Researcher: What is the target?

Modeller: It is a Dps family protein from Paenibacillus, possibly just one domain of it.

Researcher: Here are the starting sequences.

Target: MAKSDAKSTGKTNKSGLEPLMNEQVANLNVLYVKLHSYHWYVKGNNFFRLHLKFEELYNEVSEQMDAIAERMLTLKWNPAATLKEYLELATIQEASGKEEPQAMVQHLLEDLATLCESYREGIEQAGKAGDDATADLLTGYVGSLEKHMWMLRAYLG

Binder, a 67-residue minibinder: QRPLTGYEQAHKEKRPLVQELLQRNRDLFARGEPPPPIEETFAELRRIRREALRRNAPKIAEEEAQQ

The two are predicted to dock like this:
């Protein structure tokens, strides 16, 4: 990486971290709504366990989205903050509203994998930027999501 | 309408490929076929990310040299 004698400008938005964090805020918002759909509509033998598990997860997702968005603001970036922006940036698909419980859990497992891979990219980008605080934040969320993924895989058998 | 950075362009290119991967897994499930093991989904997600960064590496390198 070359250093220029003429560098006198303020911060520019050429970081790999900003677009990743913004996509993550969008995905977390889409997943938050999706988990509510699953929480409300799940039926069958595992209703009580899945009803509570989806609630546990959307509370964690809500905490992660707020923390990521506020970290972006701290870094002087502007998080996506409208439903239209969330749908435009997200890679996670909305719930159909008609999933059977097995499909709900399988789709959730794959969505958590998408979030984890994005967080791992963010950890790498934060490291390049010398931003240890962001790297530490994202690392904690990877650990939390991977624990949930283990439990969901155990459920699927 | 400002130009995208190399990283922003990589994210834009990656998004439909991730969406296609996830849709393919859902289509398998809808047909009654087992979805791939999650480790394979992780590997494909990493491959998609790395390829998008590789395609945009010259622009990213140029932008980093200007910092």
């Amino acid at each position: 990486m070359a250093k220029s004698d003429a560098k006198s400008t303020g911060k520019t938005n050429k970081s790999g971290l900003e677009p990743l964090m913004n996509e993550q805020v969008a995905n977390l918002n889409v997943l938050y709504v999706k988990l509510h759909s699953y929480h409300w509509y799940v039926k069958g033998n595992n209703f009580f366990r899945l009803h509570l598990k989806f609630e546990e997860l959307y509370n964690e997702v809500s905490e992660q989205m707020d923390a990521i968005a506020e970290r972006m603001l701290t870094l002087k970036w502007n998080p996506a903050a409208t439903l239209k922006e969330y749908l435009e940036l997200a890679t996670i698909q909305e719930a159909s509203g008609k999933e059977e419980p097995q499909a709900m859990v399988q789709h959730l497992l794959e969505d958590l994998a998408t979030l984890c891979e994005s967080y791992r990219e963010g950890i790498e980008q934060a490291g390049k930027a010398g931003d240890d605080a962001t790297a530490d934040l994202l690392t904690g969320y990877v650990g939390s999501l991977e624990k949930h993924m283990w439990m969901l895989r155990a459920y699927l058998g | 309408q400002r130009p995208l950075t190399g990283y922003e362009q990589a994210h834009k290119e990656k998004r439909p490929l991730v969406q296609e991967l996830l849709q393919r897994n859902r289509d398998l499930f809808a047909r009654g076929e087992p979805p791939p093991p999650i480790e394979e989904t992780f590997a494909e997600l990493r491959r998609i990310r790395r390829e998008a960064l590789r395609r945009n590496a010259p622009k990213i390198a140029e932008e980093e040299a200007q910092q």

Where does it sit?

Modeller: Its two helices lie across a largely helical target surface, including Pro19 to Glu23, Leu87 to Gln93 and Gln102 to Lys128. All structures and binding effects here are model predictions, not experimental findings.

Researcher: What happens with L22F, R26N and E64Y together? In binder helix 1, Leu22 grazes target Thr91, Glu110 and Thr114, while Arg26 hydrogen-bonds to target Gln93 and rests on His107, near the like-charged Lys34. In helix 2, Glu64 forms a salt bridge with target Lys128.

Modeller: Predicted binding is far weaker, and the binder cannot be placed reliably. Crowding or lost polar contacts could be responsible, but the mutations cannot be separated.

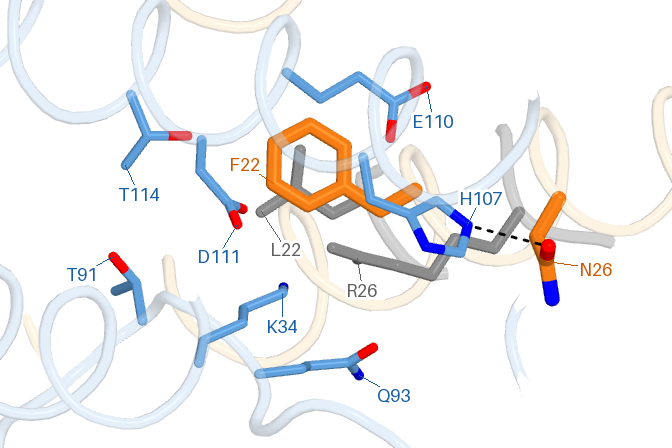
R26N and L22F near target Thr91, Gln93, His107 and Glu110, with old side chains gray, new ones orange and target residues blue. Throughout, dashed lines are the polar contacts of just the one model drawn; a bond that most other predictions lack is treated as absent in the text.

Researcher: And R26K, I38Q and A65E? Arg26 is as before. In helix 2, Ile38 nestles against target Leu109, Glu110, Ala113 and Arg153, and Ala65 has no lasting partner.

Modeller: This design ranks worse than the start. Lys26 keeps the target Gln93 and His107 contacts, and Glu65 stays free. Gln38 trades the isoleucine's packing for contact with target Met149 and a hydrogen bond to Arg153. A polar group may suit that partly greasy patch poorly, though it isn't tested alone.

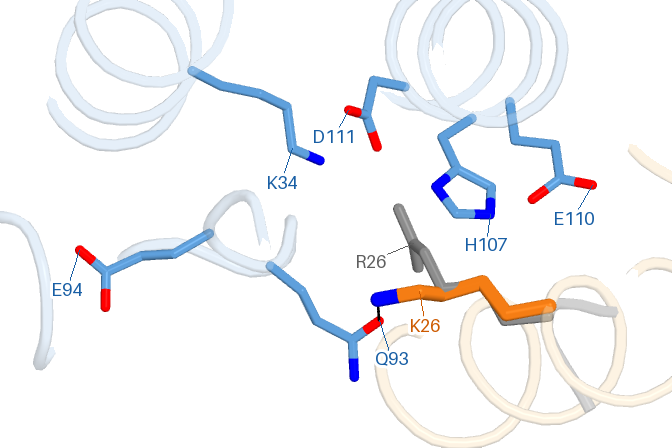
R26K beside target Lys34, Gln93 and His107.

Researcher: What about Q67W? The binder's terminal Gln67 only brushes target Lys14.

Modeller: It comes out behind in the prediction. The tryptophan finds no stable partner, and the contacts don't really explain the drop.

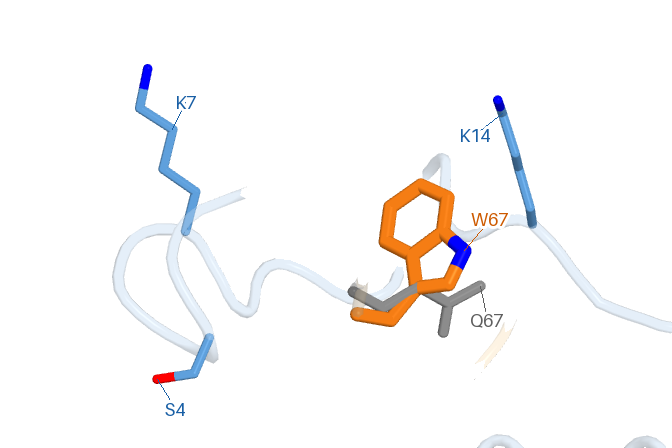
Q67W near target Ser4, Lys7 and Lys14.

Researcher: Binder Arg15, in helix 1, lies against target Leu89 and Thr91. What does R15P do?

Modeller: It ranks far worse, with no dependable binding position. Proline lacks the backbone NH a helix needs and has little reach, so it probably disturbs both helix and contact.

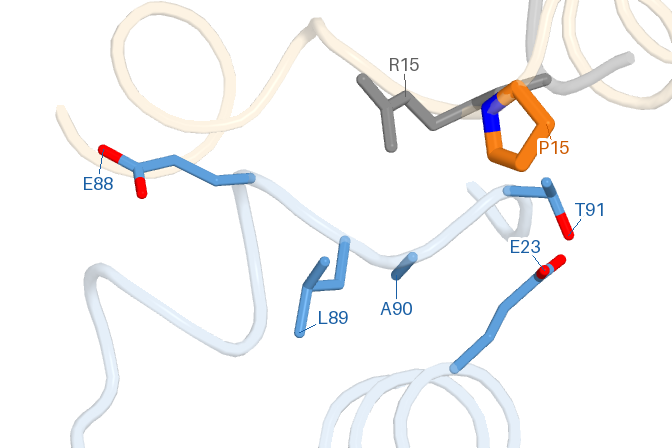
R15P, overlaid on the earlier design's pose, near target Leu89 and Thr91.

Researcher: And E64D, at the glutamate paired with target Lys128?

Modeller: Predicted binding is about the same, so the start remains the current lead. The shorter aspartate loses the salt bridge, suggesting that this pairing contributes little.

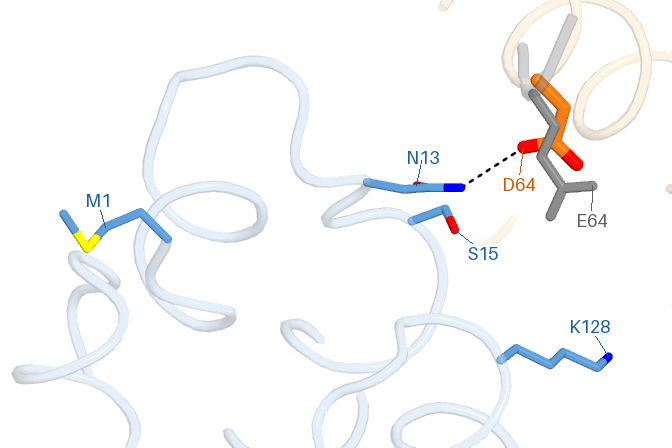
E64D near target Ser15 and Lys128.

Researcher: How does F42M fare? Phe42, in binder helix 2, sits against target Ala113, Cys116 and Met149.

Modeller: It comes out ahead in the prediction and becomes the current lead. Met42 keeps target Ala113 and Met149 and exchanges Cys116 for Glu117. Binder Asn25 also gains a hydrogen bond to target Glu110, and binder Leu45 reaches target Thr114. A flexible hydrophobic chain may let the helices settle better than a rigid ring does.

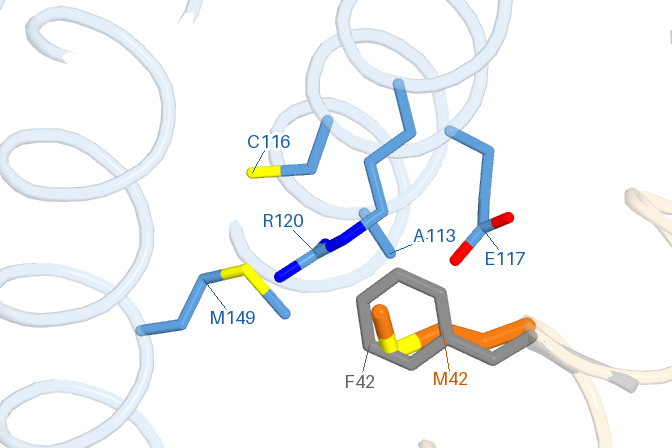
F42M among target Ala113, Cys116, Glu117 and Met149.

Researcher: On that background, what about R15F, F29W and E64Q? Arg15 now hydrogen-bonds to the backbone of target Leu87, Glu88 and Ala90 and touches Thr91. Phe29, in helix 1, covers target Gln102, Ala103 and Gln106, and Glu64 pairs with target Lys128.

Modeller: The design falls far behind in the prediction. Phe15 leans on target Leu89, Ala90 and Thr91 but cannot donate those hydrogen bonds. Trp29 keeps the same partners, while Gln64 loses its own. Since the salt bridge seemed dispensable, I suspect position 15, without proof.

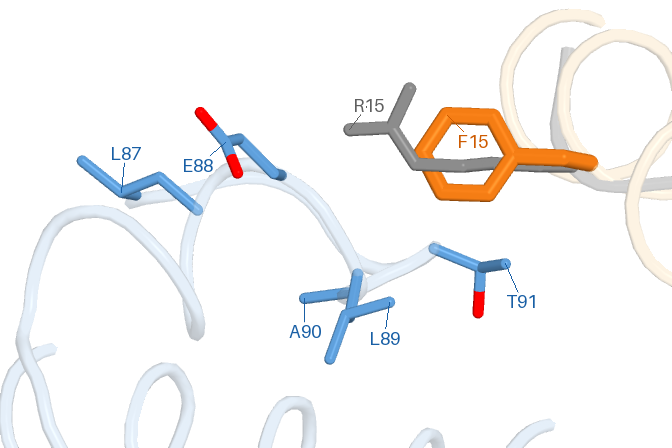
R15F beside target Leu87 to Thr91.

Researcher: And R15D, Q23T and I38F? Arg15 holds that same backbone, Gln23 in helix 1 hydrogen-bonds to target Gln93, and Ile38 occupies the patch around target Leu109 and Ala113.

Modeller: Predicted binding is much weaker, and no trustworthy arrangement emerges. Aspartate could be repelled by backbone oxygens, threonine may be too short, and phenylalanine too bulky. Any of these might contribute.

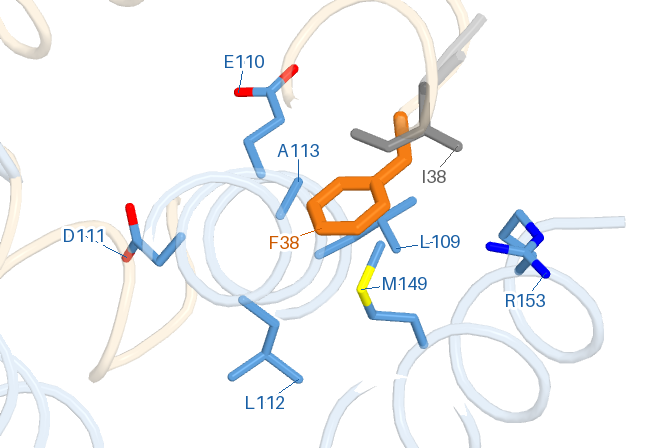
I38F, overlaid on the earlier design's pose, near target Leu109, Ala113 and Arg153.

Researcher: What does H11Y do? His11, in binder helix 1, touches target Pro19 and Leu20 and hydrogen-bonds to Glu23.

Modeller: It ranks better, so the current lead now carries F42M and H11Y. Tyr11 keeps target Pro19 and Leu20, adds Gly16, and hydrogen-bonds to Glu121 instead. Binder Arg15 picks up a salt bridge with target Glu23, although binder Met42 leaves target Met149. Better coverage of the hydrophobic patch, or the rearranged polar pairs, may explain the gain.

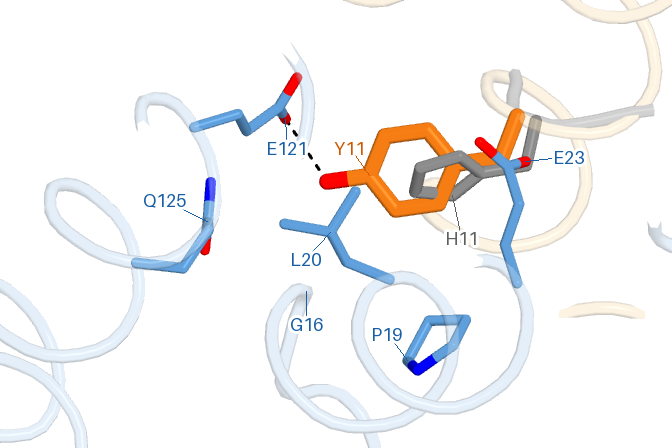
H11Y among target Gly16, Pro19, Leu20, Glu23 and Glu121.

Researcher: And Y7L? Tyr7, early in helix 1, lies over target Ser15, Gly16 and Gln125 and hydrogen-bonds to Lys128.

Modeller: Predicted binding is weaker. Leu7 retains only target Gly16. Spanning this polar surface probably takes the tyrosine's broad ring and hydroxyl.

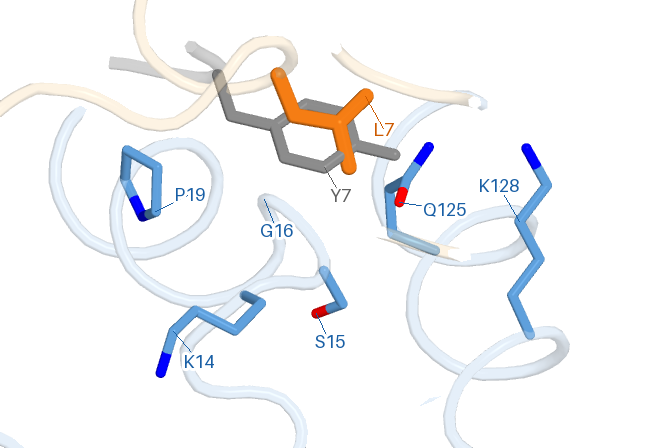
Y7L near target Ser15, Gly16, Gln125 and Lys128.

Researcher: What about R15H, R49H and Q66N? Arg15 pairs with target Glu23, hydrogen-bonds to the Leu89 backbone and lies along Leu89 to Thr91. In helix 2, Arg49 forms salt bridges with target Glu121 and Glu124, and Gln66 skims target Lys14.

Modeller: This ranks far worse, and the binder's placement becomes uncertain. Histidine is shorter than arginine and mostly neutral, so lost pairing with the target's glutamates is a plausible cause, though no mutation is isolated.

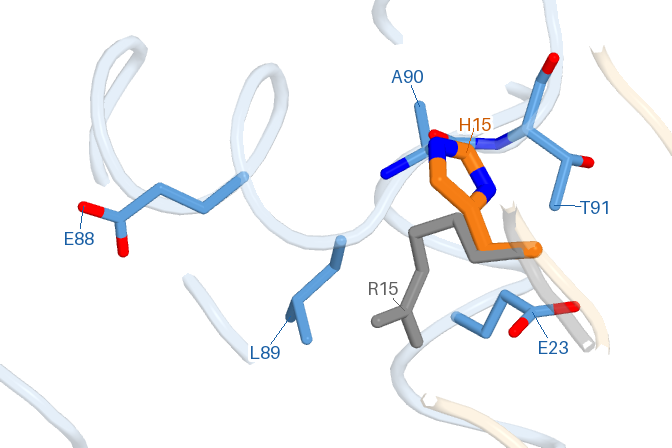
R15H, overlaid on the earlier design's pose, near target Glu23, Leu89 and Thr91.

Researcher: Binder Arg47, in helix 2, makes no lasting contact with the target. What follows from R47A?

Modeller: The ranking is essentially unchanged. Ala47 makes none either. Binder Glu64 loses its bridge to target Lys128, again with no evident cost.

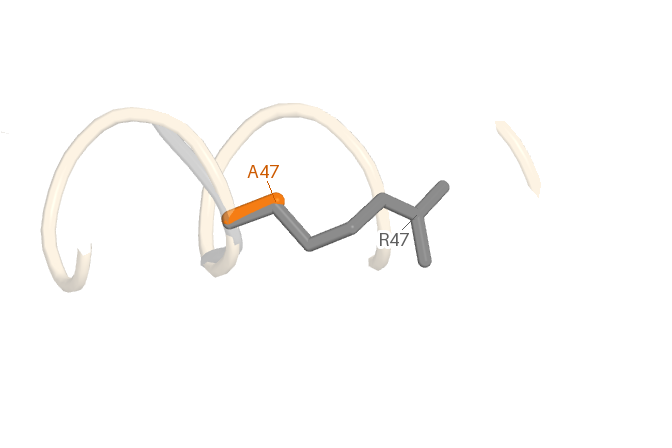
R47A, with no target residue close enough to show.

Researcher: And Y11R? Tyr11 covers target Gly16, Pro19 and Leu20 and bonds to Glu121.

Modeller: It comes out level in the prediction, and tyrosine stays. Arg11 still touches target Pro19 and Leu20 and forms salt bridges with Glu23 and Glu121. Binder Glu39 also pairs with target Arg153. The position seems to accept different chemistry, and extra salt bridges need not bring a gain.

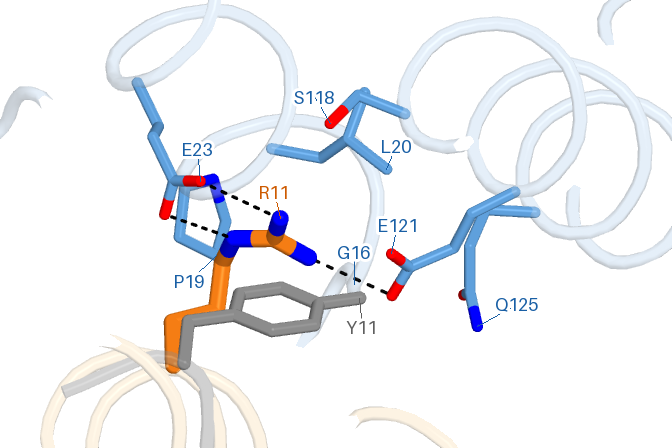
Y11R near target Pro19, Leu20, Glu23 and Glu121.

Researcher: What about L53M, where the helix 2 leucine just grazes target Glu121?

Modeller: Predicted binding hardly moves. Methionine makes the same glancing contact, as might be expected of a similar side chain at the rim.

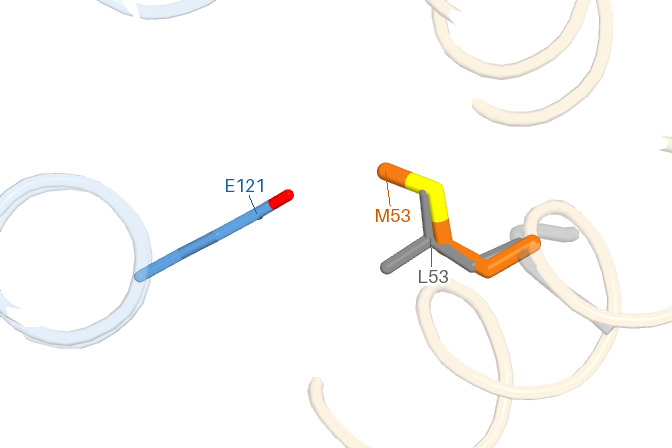
L53M near target Glu121.

Researcher: And F29R, at the ring covering target Gln102, Ala103 and Gln106?

Modeller: It ranks about the same, so Phe29 stays. Arginine meets the same residues, suggesting that this mostly polar patch doesn't require an aromatic ring.

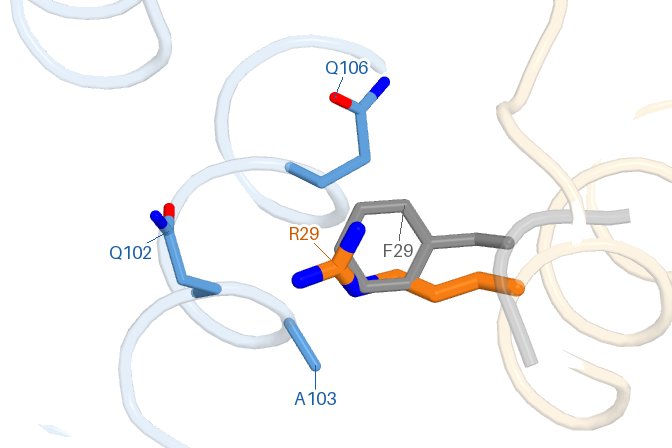
F29R against target Gln102, Ala103 and Gln106.

Researcher: How do Y11V, R15K and L45Q fare together? Tyr11 lies on target Gly16, Pro19 and Leu20 and bonds to Glu121. Arg15 engages target Glu23 and Leu89 to Thr91, and Leu45, in helix 2, touches target Glu117.

Modeller: Predicted binding is stronger, and all three join F42M in the current lead. Val11 rests against target Pro19, Leu20 and Glu23. Lys15 hydrogen-bonds to the backbone of target Leu87, Glu88 and Ala90. Gln45 keeps target Glu117 and hydrogen-bonds to Thr114. Elsewhere, binder Lys14 gains a bond to target Thr91 and binder Met42 regains target Met149, while binder Asn25 leaves target Glu110. Lysine's charged tip plausibly suits the backbone oxygens, and glutamine its polar surroundings, but no single mutation can take the credit.

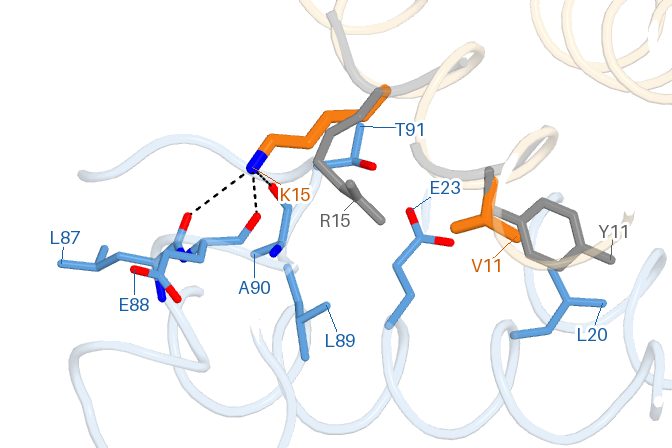
R15K and Y11V near target Leu20, Glu23 and Leu87 to Thr91.

Researcher: What does E8A do? Glu8, in helix 1, touches target Pro19 and sits near the like-charged Glu18.

Modeller: It finishes even with the current lead in the prediction and isn't kept. Ala8 still touches target Pro19, so the repulsion it removes is probably minor.

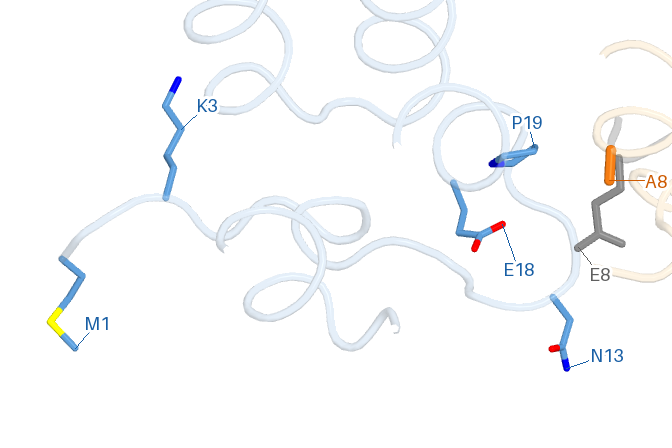
E8A near target Glu18 and Pro19.

Researcher: And K14L, R26W and Q67R? Binder Lys14, in helix 1, pairs with target Glu23 and hydrogen-bonds to Thr91. Arg26 rests on target His107 near Lys34, and Gln67 brushes the target's own Lys14.

Modeller: The design comes out far behind in the prediction. Leu14 loses those polar bonds and only skims target Glu23. Trp26 touches target Ala103 and His107, and Arg67 touches target Lys14. Binder Val11 also slips off target Pro19 and Leu20. Losing the lysine may loosen this end of helix 1, though the other mutations could share the blame.

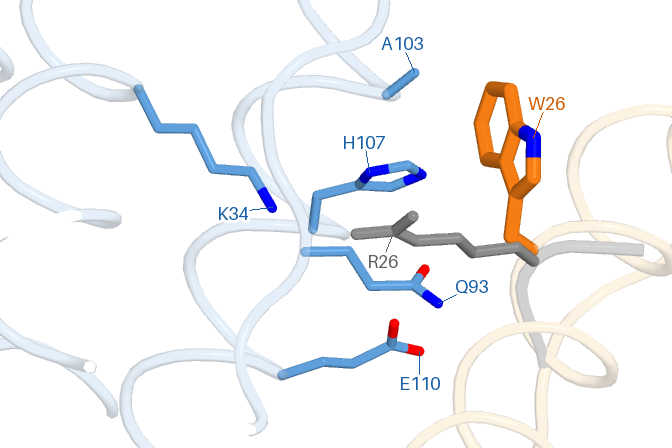
R26W near target Lys34, Ala103 and His107.

Researcher: Which design is best overall?

Modeller: The one carrying H11V, R15K, F42M and L45Q relative to the start. It ranks far better than the starting design, and its interface is predicted with confidence.

Its sequence is: QRPLTGYEQAVKEKKPLVQELLQRNRDLFARGEPPPPIEETMAEQRRIRREALRRNAPKIAEEEAQQ

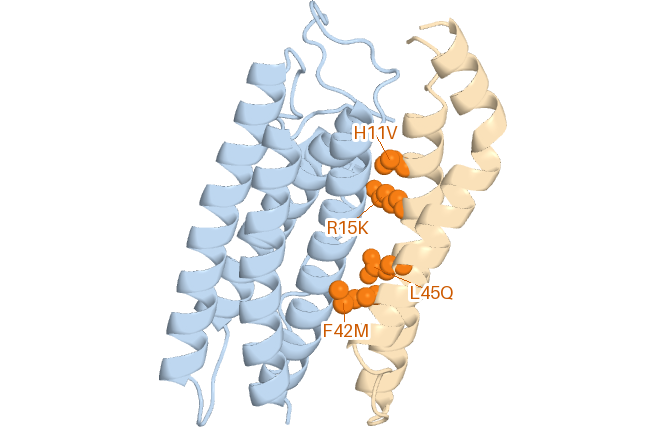
The whole final complex, with the target pale blue, the binder pale orange and side chains that differ from the start as orange spheres.

Researcher: So what does this target want from a binder?

Modeller: On binder helix 1, the predictions favor tyrosine at 7, reaching target Gln125 and Lys128, and a side chain at 11 that covers target Pro19 and Leu20. Tyrosine and arginine serve there, as does valine in combination. They also favor long, positive side chains at 14 and 15, facing target Glu23 and the backbone around Leu87 to Ala90. Every design without arginine or lysine at 15 ranks far worse, although only proline is tested alone.

On helix 2, they favor methionine over phenylalanine at 42, against target Ala113 and Met149. With evidence only from combined mutations, they also support isoleucine at 38, glutamine at 45 beside target Thr114, and arginine at 49 among the target's glutamates.

Positions 8, 29, 47, 53 and 64 tolerate the single substitutions tried. The predictions argue against proline at 15, leucine at 7, tryptophan at the binder's tip, and combinations that strip positive charge from 14, 15 or 49.